Designing a minibinder against a bacterial polymer-forming cytoskeletal protein

An arginine stands on a target helix among leucines, an isoleucine and a methionine, placing a positive charge beside a hydrophobic patch. The target is a polymer-forming cytoskeletal protein from Gammaproteobacteria, possibly just one domain of it, and the binder is a helical miniprotein of 91 residues. All structures and effects on binding described here come from a predictive model, with nothing measured in a laboratory.

Target sequence: MVVNFNILKGNVSWNATVHQLNSDILLRHVLMKGNVANVNIEFSYCEKTCEGDIINEENQLIGNFSITH

Starting binder: SEEEEAVEMLKDLVFAIILEVYRRRRRSGGISQAEIERIVDRRIDRARRTDGFTDERLIRKARELAKGLLLDIDDDRQFVRKYQNLVVFLQ

Predicted complex (target, then binder):
């Protein structure tokens, strides 16, 4: 599956092929390319829209992602 | 390719190990060697069962790489830097 990432700070966007959707894998990709140095990032996901939010430990939205198959 | 997929699985396994150990260490103010070994073993077992990661040479490599990285990680910036450097090295 392909994940499309968008980080709001600096308007950084990219995609990545992943073998499964889990928070550790999502975090790996955000830390590698998102210019983010915080490991306490959380992910939410809506199965109906295939979209999700990227949220820091202060409960602030820092980005979003979407899934395409 | 099988080789490219195996390298991605190696990266994922190393990341999962160091992330869980680092978070536990930060939350609890420290972590025992025994707790580290339990996390390592659980993550390897999950990779074998769930992800089909059965290459024992790469599993041993993941274990050694993860333990090495954890020696010098004191904060999130070092965590990211150390892991990024590992990913470049595995290229």
């Amino acid at each position: 599956m392909v994940v499309n990432f968008n980080i709001l700070k600096g308007n950084v966007s990219w995609n990545a092929t992943v073998h499964q959707l889990n928070s550790d894998i999502l975090l790996r990709h955000v830390l590698m390319k998102g210019n983010v140095a915080n490991v306490n990032i959380e992910f939410s996901y809506c199965e109906k829209t295939c979209e999700g939010d990227i949220i820091n430990e202060e409960n602030q939205l820092i980005g979003n992602f979407s899934i395409t198959h | 390719s099988e080789e490219e997929e195996a390298v991605e699985m190696l990266k994922d396994l190393v990341f999962a190990i160091i992330l869980e150990v680092y978070r536990r260490r930060r939350r609890s103010g420290g972590i025992s060697q025994a707790e580290i070994e339990r996390i390592v073993d659980r993550r390897i077992d999950r990779a074998r069962r769930t992800d089909g990661f059965t290459d024992e040479r790469l599993i041993r490599k993941a274990r050694e790489l993860a333990k090495g990285l954890l020696l010098d990680i004191d904060d999130d910036r070092q965590f990211v830097r150390k892991y990024q450097n590992l990913v470049v090295f595995l290229q």

At the start, the binder's first helix offers E8 and D12 to that arginine, target R28, and lays F15 against the same target helix. Its fourth helix covers target L31 and M32, and both helices reach a target loop at V39. Each mutant is made from the reference, the best design so far, and compared with it. Mutations are always in the binder.

What does Y83R do, given that this tyrosine in the fourth helix rests against target R28 and M32? The mutant ranks lower. The arginine only grazes target N35 and V36, and binder R23 and D76 lose their hydrogen bonds to the backbone of target V39. A ring can lie along methionine and arginine side chains, whereas a positive charge is probably unwelcome beside target R28.

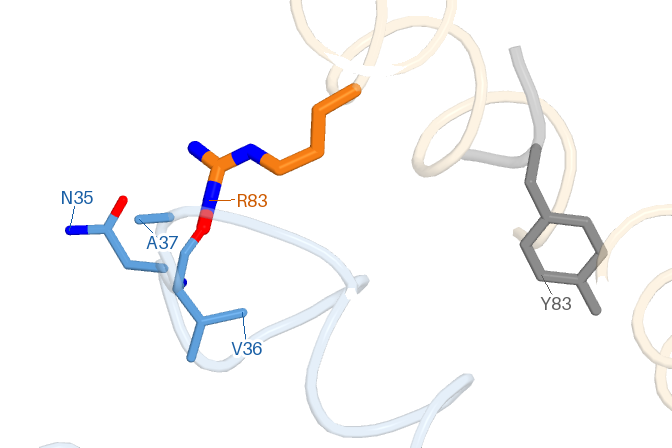
Y83R near target N35, V36 and A37, with the old binder laid onto the new pose, the old side chain gray, the new one orange and target residues blue. Throughout, dashed lines are the polar contacts of just the one model drawn; the text goes by what most predictions agree on, which may be fewer bonds.

Binder V80, a turn away, touches target L31 and A37. How does V80Y fare? It is predicted to destabilize the complex greatly. The tyrosine still touches target L31 and hydrogen bonds to its backbone, but binder Q84 loses its own bond to that backbone, and the contact with target A37 disappears. The space seems better suited to a compact side chain.

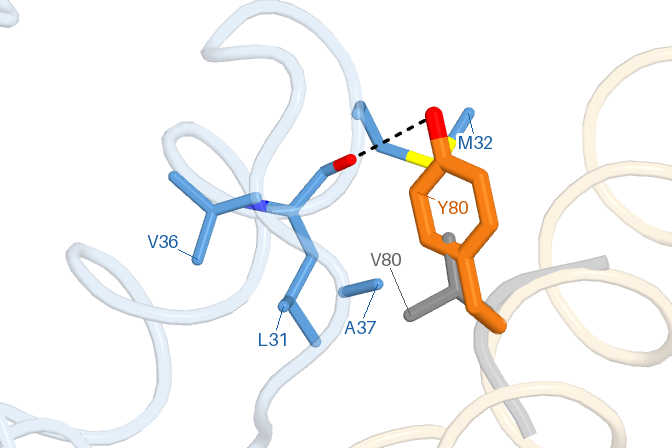
V80Y with target L31, M32, V36 and A37.

Also in the fourth helix, D76 lies against target N38 and V39 and hydrogen bonds to the V39 backbone. What follows from D76R? The modelled interface deteriorates. The arginine finds no lasting partner, and binder F79 slips off target L31. A short carboxylate can accept a hydrogen bond from a backbone amide, a role that arginine's long, donating side chain presumably cannot fill.

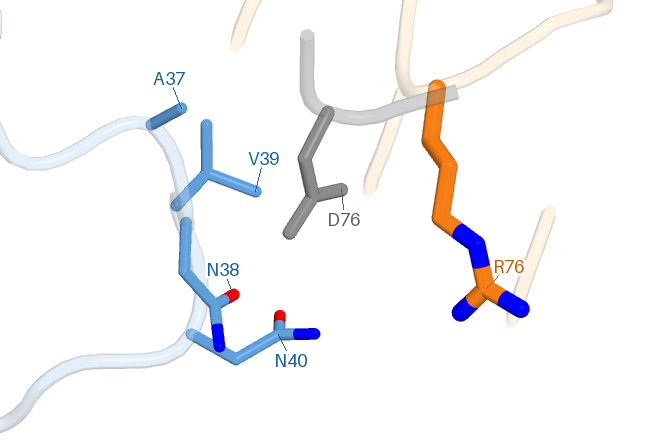
D76R beside the target loop from A37 to N40.

A16, in the binder's first helix, only brushes target D24. Does A16G matter? The ranking is essentially unchanged, and the reference stays. Glycine makes no persistent contact, which suggests that the alanine methyl group adds little to the interface.

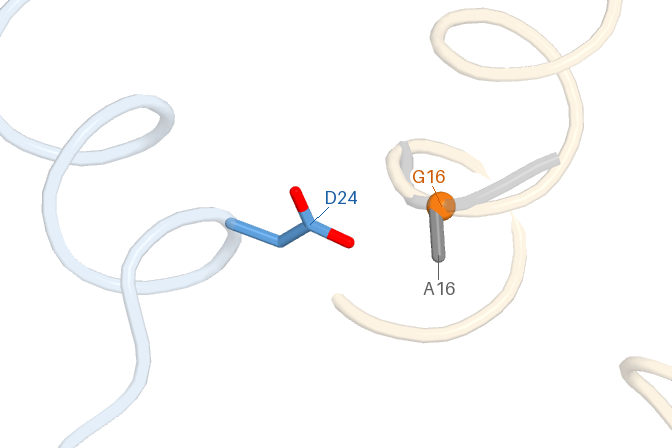
A16G with target D24.

Further along that helix, L19 meets target L27. What is the effect of L19F? This mutant is less likely to bind, by the model. The ring reaches both target L27 and V39, yet binder Y22 loses its contact with V39 and binder R23 its backbone hydrogen bond there. The larger side chain appears to gain its contact at its neighbours' expense.

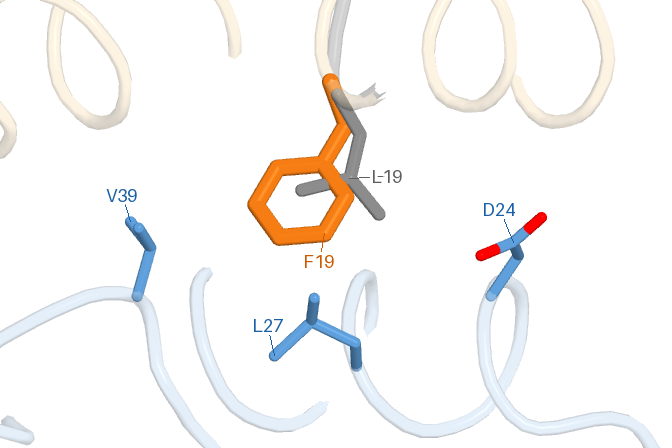
L19F with target D24, L27 and V39.

What happens when E8D, F15G, F79I and Q84R come together? In the reference, E8 pairs with target R28, F15 spans target D24, L27, R28 and L31, F79 touches target L31 and V39, and Q84 meets target M32 and the L31 backbone. The mutant ranks far lower, and the model cannot place it reliably. Stripping aromatic rings from the hydrophobic patch is a plausible cause, although this mutant cannot apportion the blame.

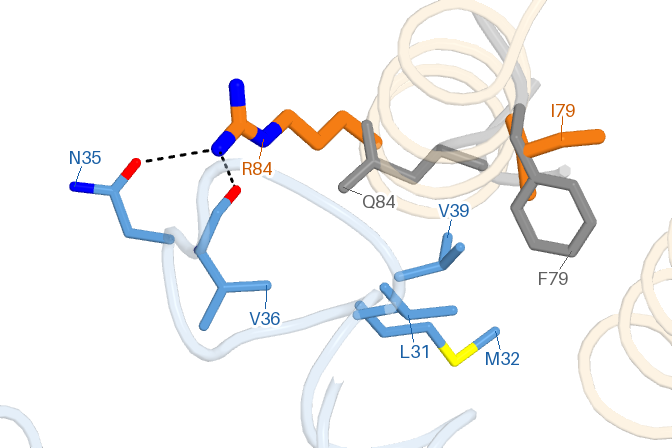
Q84R and F79I with target L31, M32, N35, V36 and V39.

Another mutant combines E8R, Y22F, D76T and F79M, altering the salt bridge from E8 to target R28 and the residues gathered around target V39. How does the modelled interface respond? It deteriorates sharply, leaving no trustworthy arrangement of the chains. Charge reversal opposite target R28 and a looser fit at the loop could both contribute, but their effects cannot be separated.

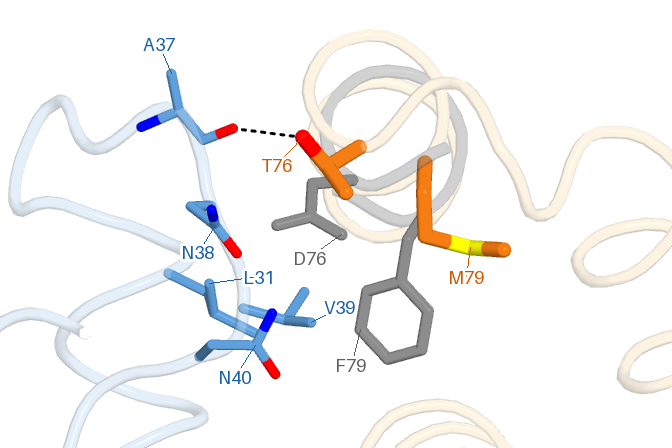
D76T and F79M with target L31 and the loop from A37 to N40.

What about E8D alone, which shortens an acidic partner of target R28? The mutant is about as likely to bind as the reference, by the model, and is not kept. Aspartate preserves the salt bridge, so either acid seems to serve. The earlier collapse that included E8D therefore probably owes more to the accompanying mutations.

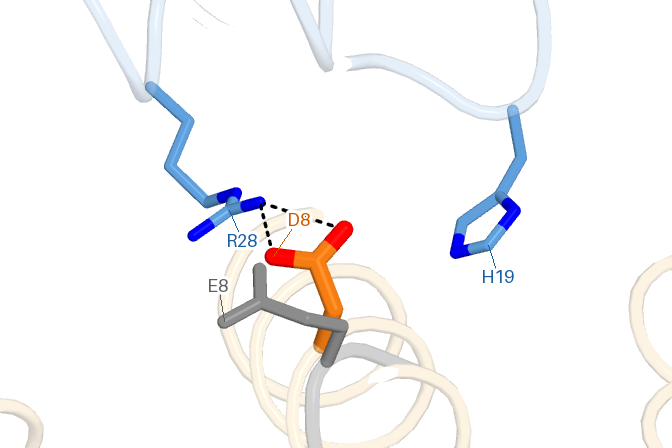
E8D with target H19 and R28.

R43, in the binder's second helix, forms a salt bridge with target D24. What does R43K change? The mutant ranks about level with the reference, which is still the starting design. Lysine retains the charge but makes no regular contact with the target, suggesting that this salt bridge is dispensable.

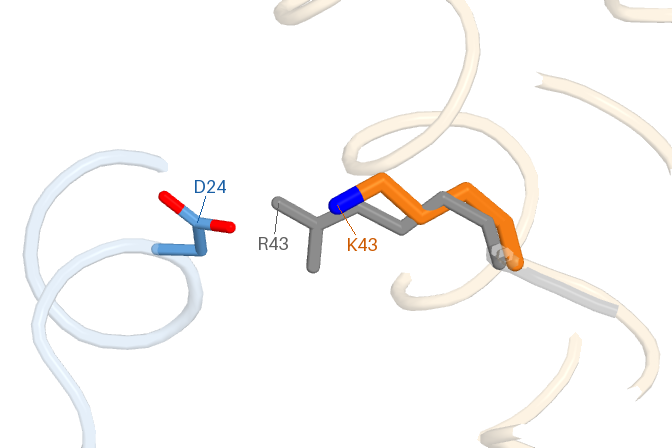
R43K with target D24.

R77, early in the binder's fourth helix, has only a glancing contact with target A37. How does R77P turn out? It is predicted to stabilize the complex and becomes the reference. Proline touches target A37 just as lightly, while binder K11 now leans against target R28. The contacts hardly explain the gain, since that K11 contact also appears with V80Y and D76R. Proline may suit the beginning of the helix, or removing the arginine may be what helps.

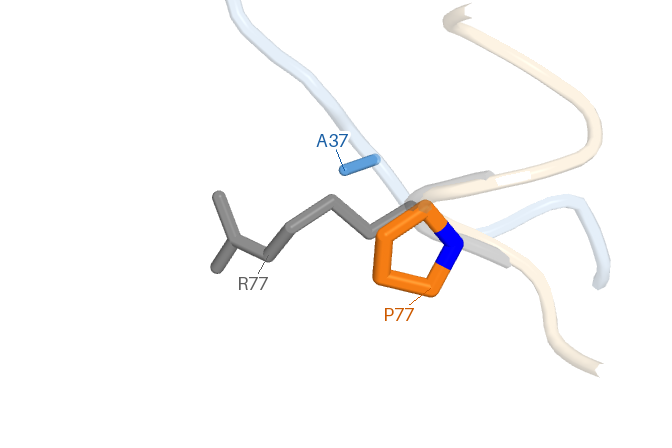
R77P with target A37.

Binder F53 sits in a loop and has no sustained contact with the target. What comes of F53L? The predicted stability of the complex is about the same, and the mutation is not carried forward. Leucine also stays clear of the target. Nearby, binder D51 gains a hydrogen bond and packing with target H19, showing that added contacts need not raise a design's rank.

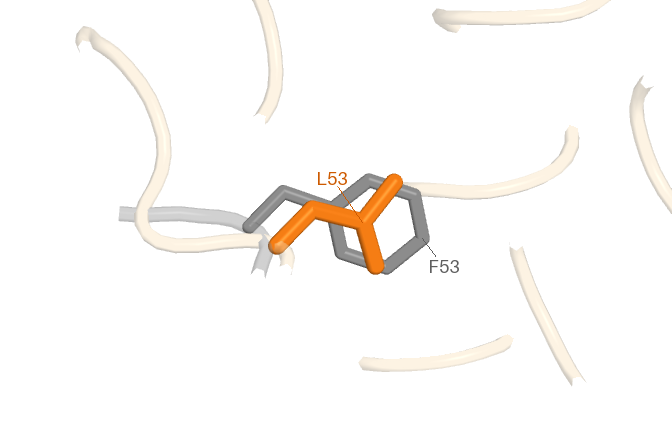
F53L, with no target residue close enough to be drawn.

In the current reference, binder L19 touches both target L27 and V39. Where does L19D rank? It falls far below the reference, and its position on the target becomes uncertain. Burying a carboxylate between hydrophobic side chains would cost it its water with no compensating partner. Together with L19F, this points to a need for a medium-sized nonpolar residue.

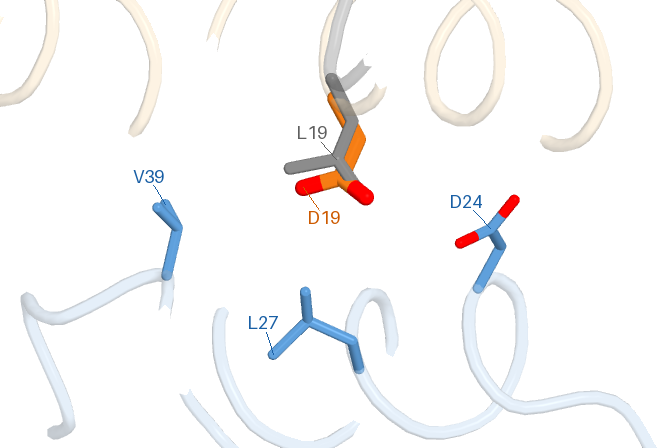
L19D laid onto the earlier design's pose, with target D24, L27 and V39.

Binder E8 pairs with target R28, binder D51 hydrogen bonds to target Q20, and binder R23 and D76 bond to the backbone of target V39. What do E8L, R23L, D51A and D76E do together? They are predicted to destabilize the complex severely, and no dependable binding mode emerges. Leucine and alanine side chains cannot make these polar links, and glutamate has a different reach from aspartate, so the loss may be cumulative.

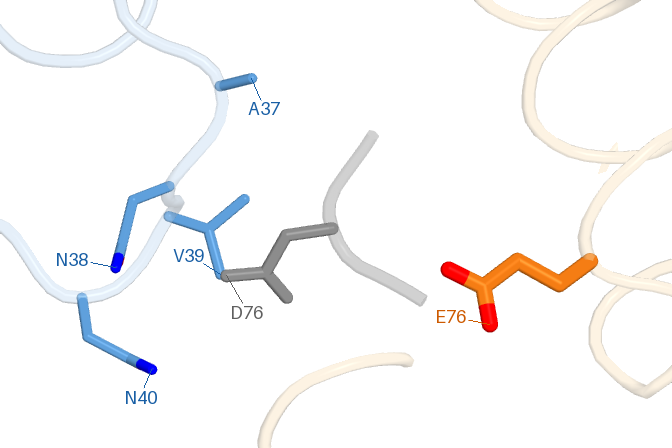
D76E laid onto the earlier design's pose, with target A37, N38, V39 and N40.

How does a mutant carrying M9R, I18M, P77A and Y83F compare? Beforehand, M9 skims target H19, I18 has no regular target partner, P77 skims target A37, and Y83 lies against target R28 and M32. The modelled interface improves, and this mutant becomes the reference. Binder R9 now rests against target H19 and F83 keeps the tyrosine's contacts, while M18 and A77 remain peripheral. Binder Q84 loses its hydrogen bond to target L31. The closer contact with target H19 may help, but no single mutation can take the credit. Neither the proline nor the tyrosine hydroxyl appears essential in this setting.

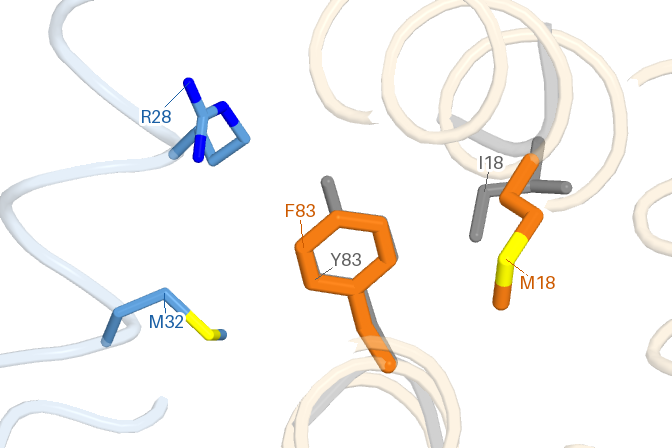
Y83F and I18M with target R28 and M32.

Binder F79 bridges target L31 and V39. What does F79I do on its own? The mutant is much less likely to bind, by the model. Isoleucine scarcely reaches target V39, and binder R23 and D76 lose their hydrogen bonds to its backbone. New contacts from binder L19, V80 and F83 do not compensate. The ring probably fills the space between the target's helix and loop in a way that a shorter, branched side chain cannot.

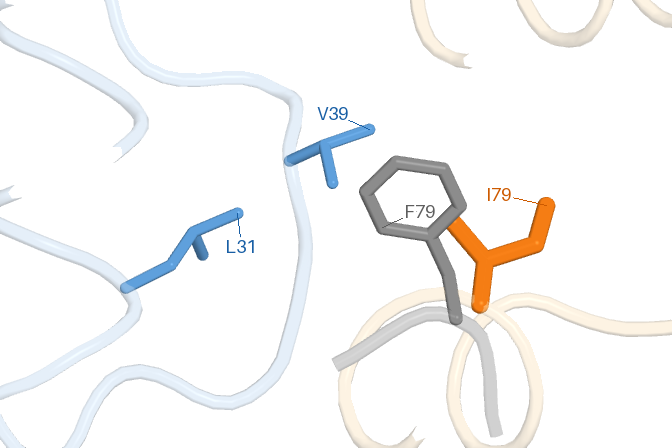
F79I with target L31 and V39.

From the binder's first helix, Y22 also presses against target V39. What is the result of Y22K? The modelled interface deteriorates greatly. Lysine still touches that valine, but binder L19 loses contact with it and binder R23 no longer bonds to its backbone. A broad ring may organize this cluster better than a flexible, charged chain does.

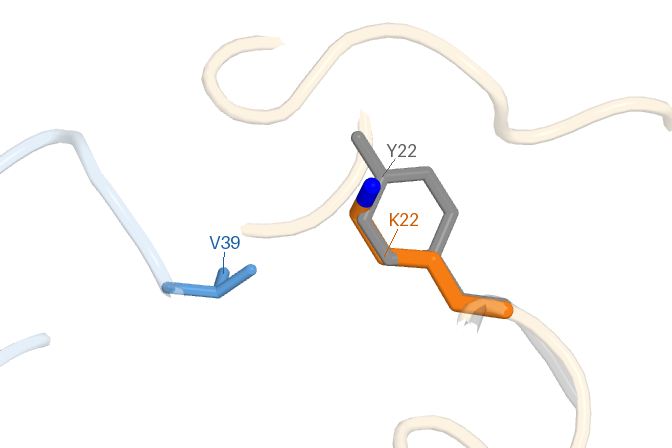
Y22K with target V39.

L70 lies in a binder loop ahead of the fourth helix, without a lasting target contact. Does L70P make a difference? The mutant ranks higher and becomes the reference. Proline makes no persistent contact either, and binder L19 loses its contact with target L27, so the interface offers no explanation. One possibility is that proline stiffens the loop in a useful shape.

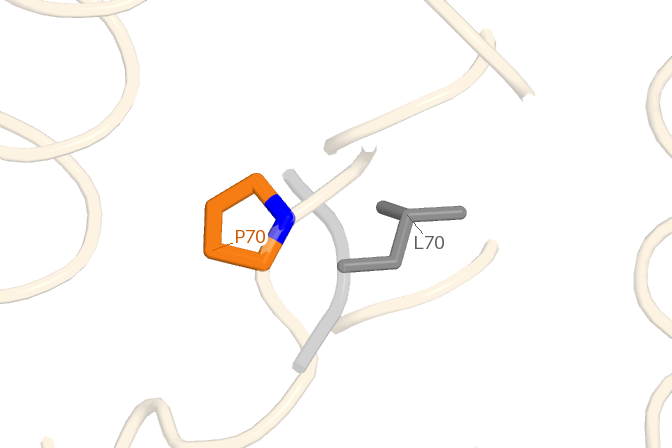
L70P, with no target residue near enough to be shown.

D12, in the binder's first helix, forms a salt bridge with target R28, hydrogen bonds to target H19 and touches target I25. What happens with D12L? It is predicted to destabilize the complex strongly, and the model no longer settles on a placement. Leucine might suit target I25, but it can replace neither polar interaction, which likely accounts for the loss.

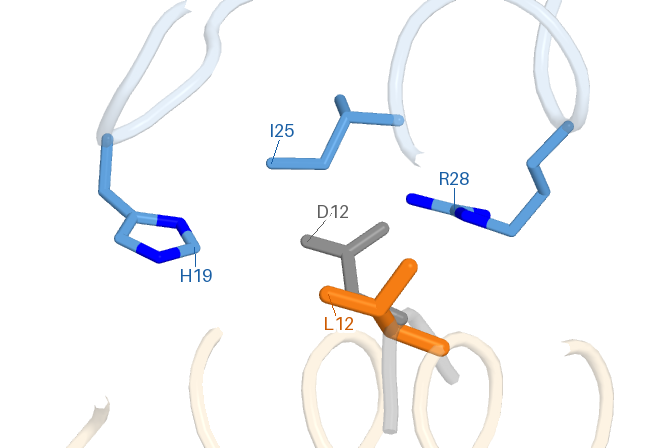
D12L with target H19, I25 and R28.

Binder Y22, R23 and D76 all engage target V39, while binder R43 pairs with target D24. How does the combination of Y22E, R23M, R43Y and D76W fare? It ranks far lower, with a docking too uncertain to interpret. The mutations are not isolated here, but losing the ring and the hydrogen-bonding groups around the target loop fits the results for Y22K and D76R.

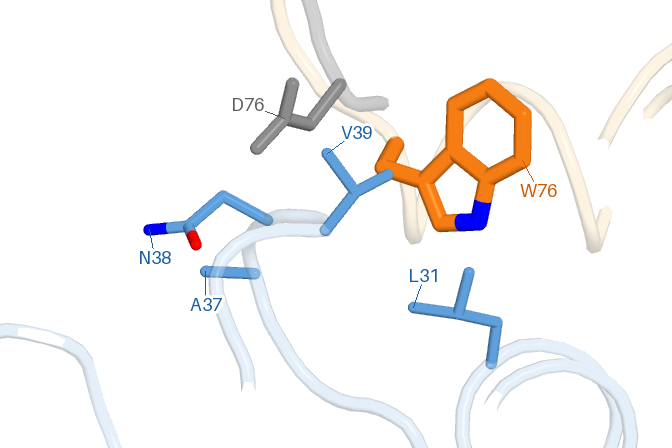
D76W with target L31, A37, N38 and V39.

The best design overall is the reference established by L70P. It differs from the start by M9R, I18M, L70P, R77A (by way of proline) and Y83F, ranks far higher, and has a confidently predicted interface.

Final binder: SEEEEAVERLKDLVFAIMLEVYRRRRRSGGISQAEIERIVDRRIDRARRTDGFTDERLIRKARELAKGLPLDIDDDAQFVRKFQNLVVFLQ

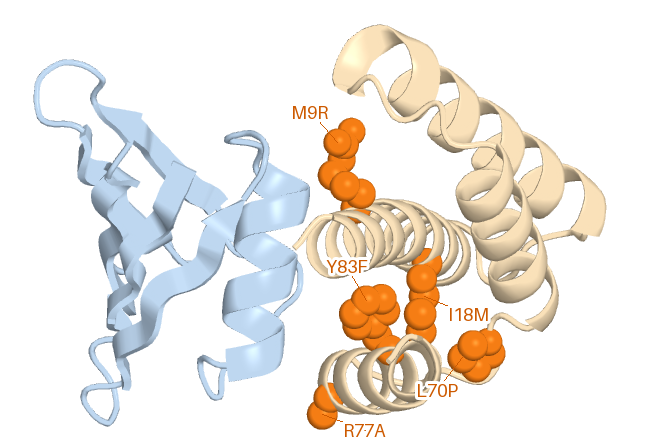
The whole final complex, with the target pale blue, the binder pale orange and the side chains that differ from the start as orange spheres.

The predictions favor a binder that meets target R28 with acids and covers the neighbouring hydrophobic surface with rings. On the binder, that means aspartate at 12, either acid at 8, phenylalanine at 79, and phenylalanine or tyrosine at 83. Binder F15 lies at the centre of this surface, although it is never mutated alone. Around the target loop, the model prefers binder Y22, a leucine at 19 and a compact valine at 80, with binder R23 and D76 hydrogen bonding to the backbone of target V39. Binder positions 16, 43 and 53 tolerate the modest changes tried, while the gains that can be traced to single mutations come from prolines at 70 and 77, outside the main contacts.

The predictions disfavor extra bulk at binder positions 19 and 80, an acid at 19, a positive charge at 22, 76 or 83, a hydrophobic replacement for D12, and a smaller, branched residue at 79. Several lower-ranking mutants share the loss of hydrogen bonds to the backbone of target V39, so the favored designs are those that fill the hydrophobic patch while leaving those bonds in place.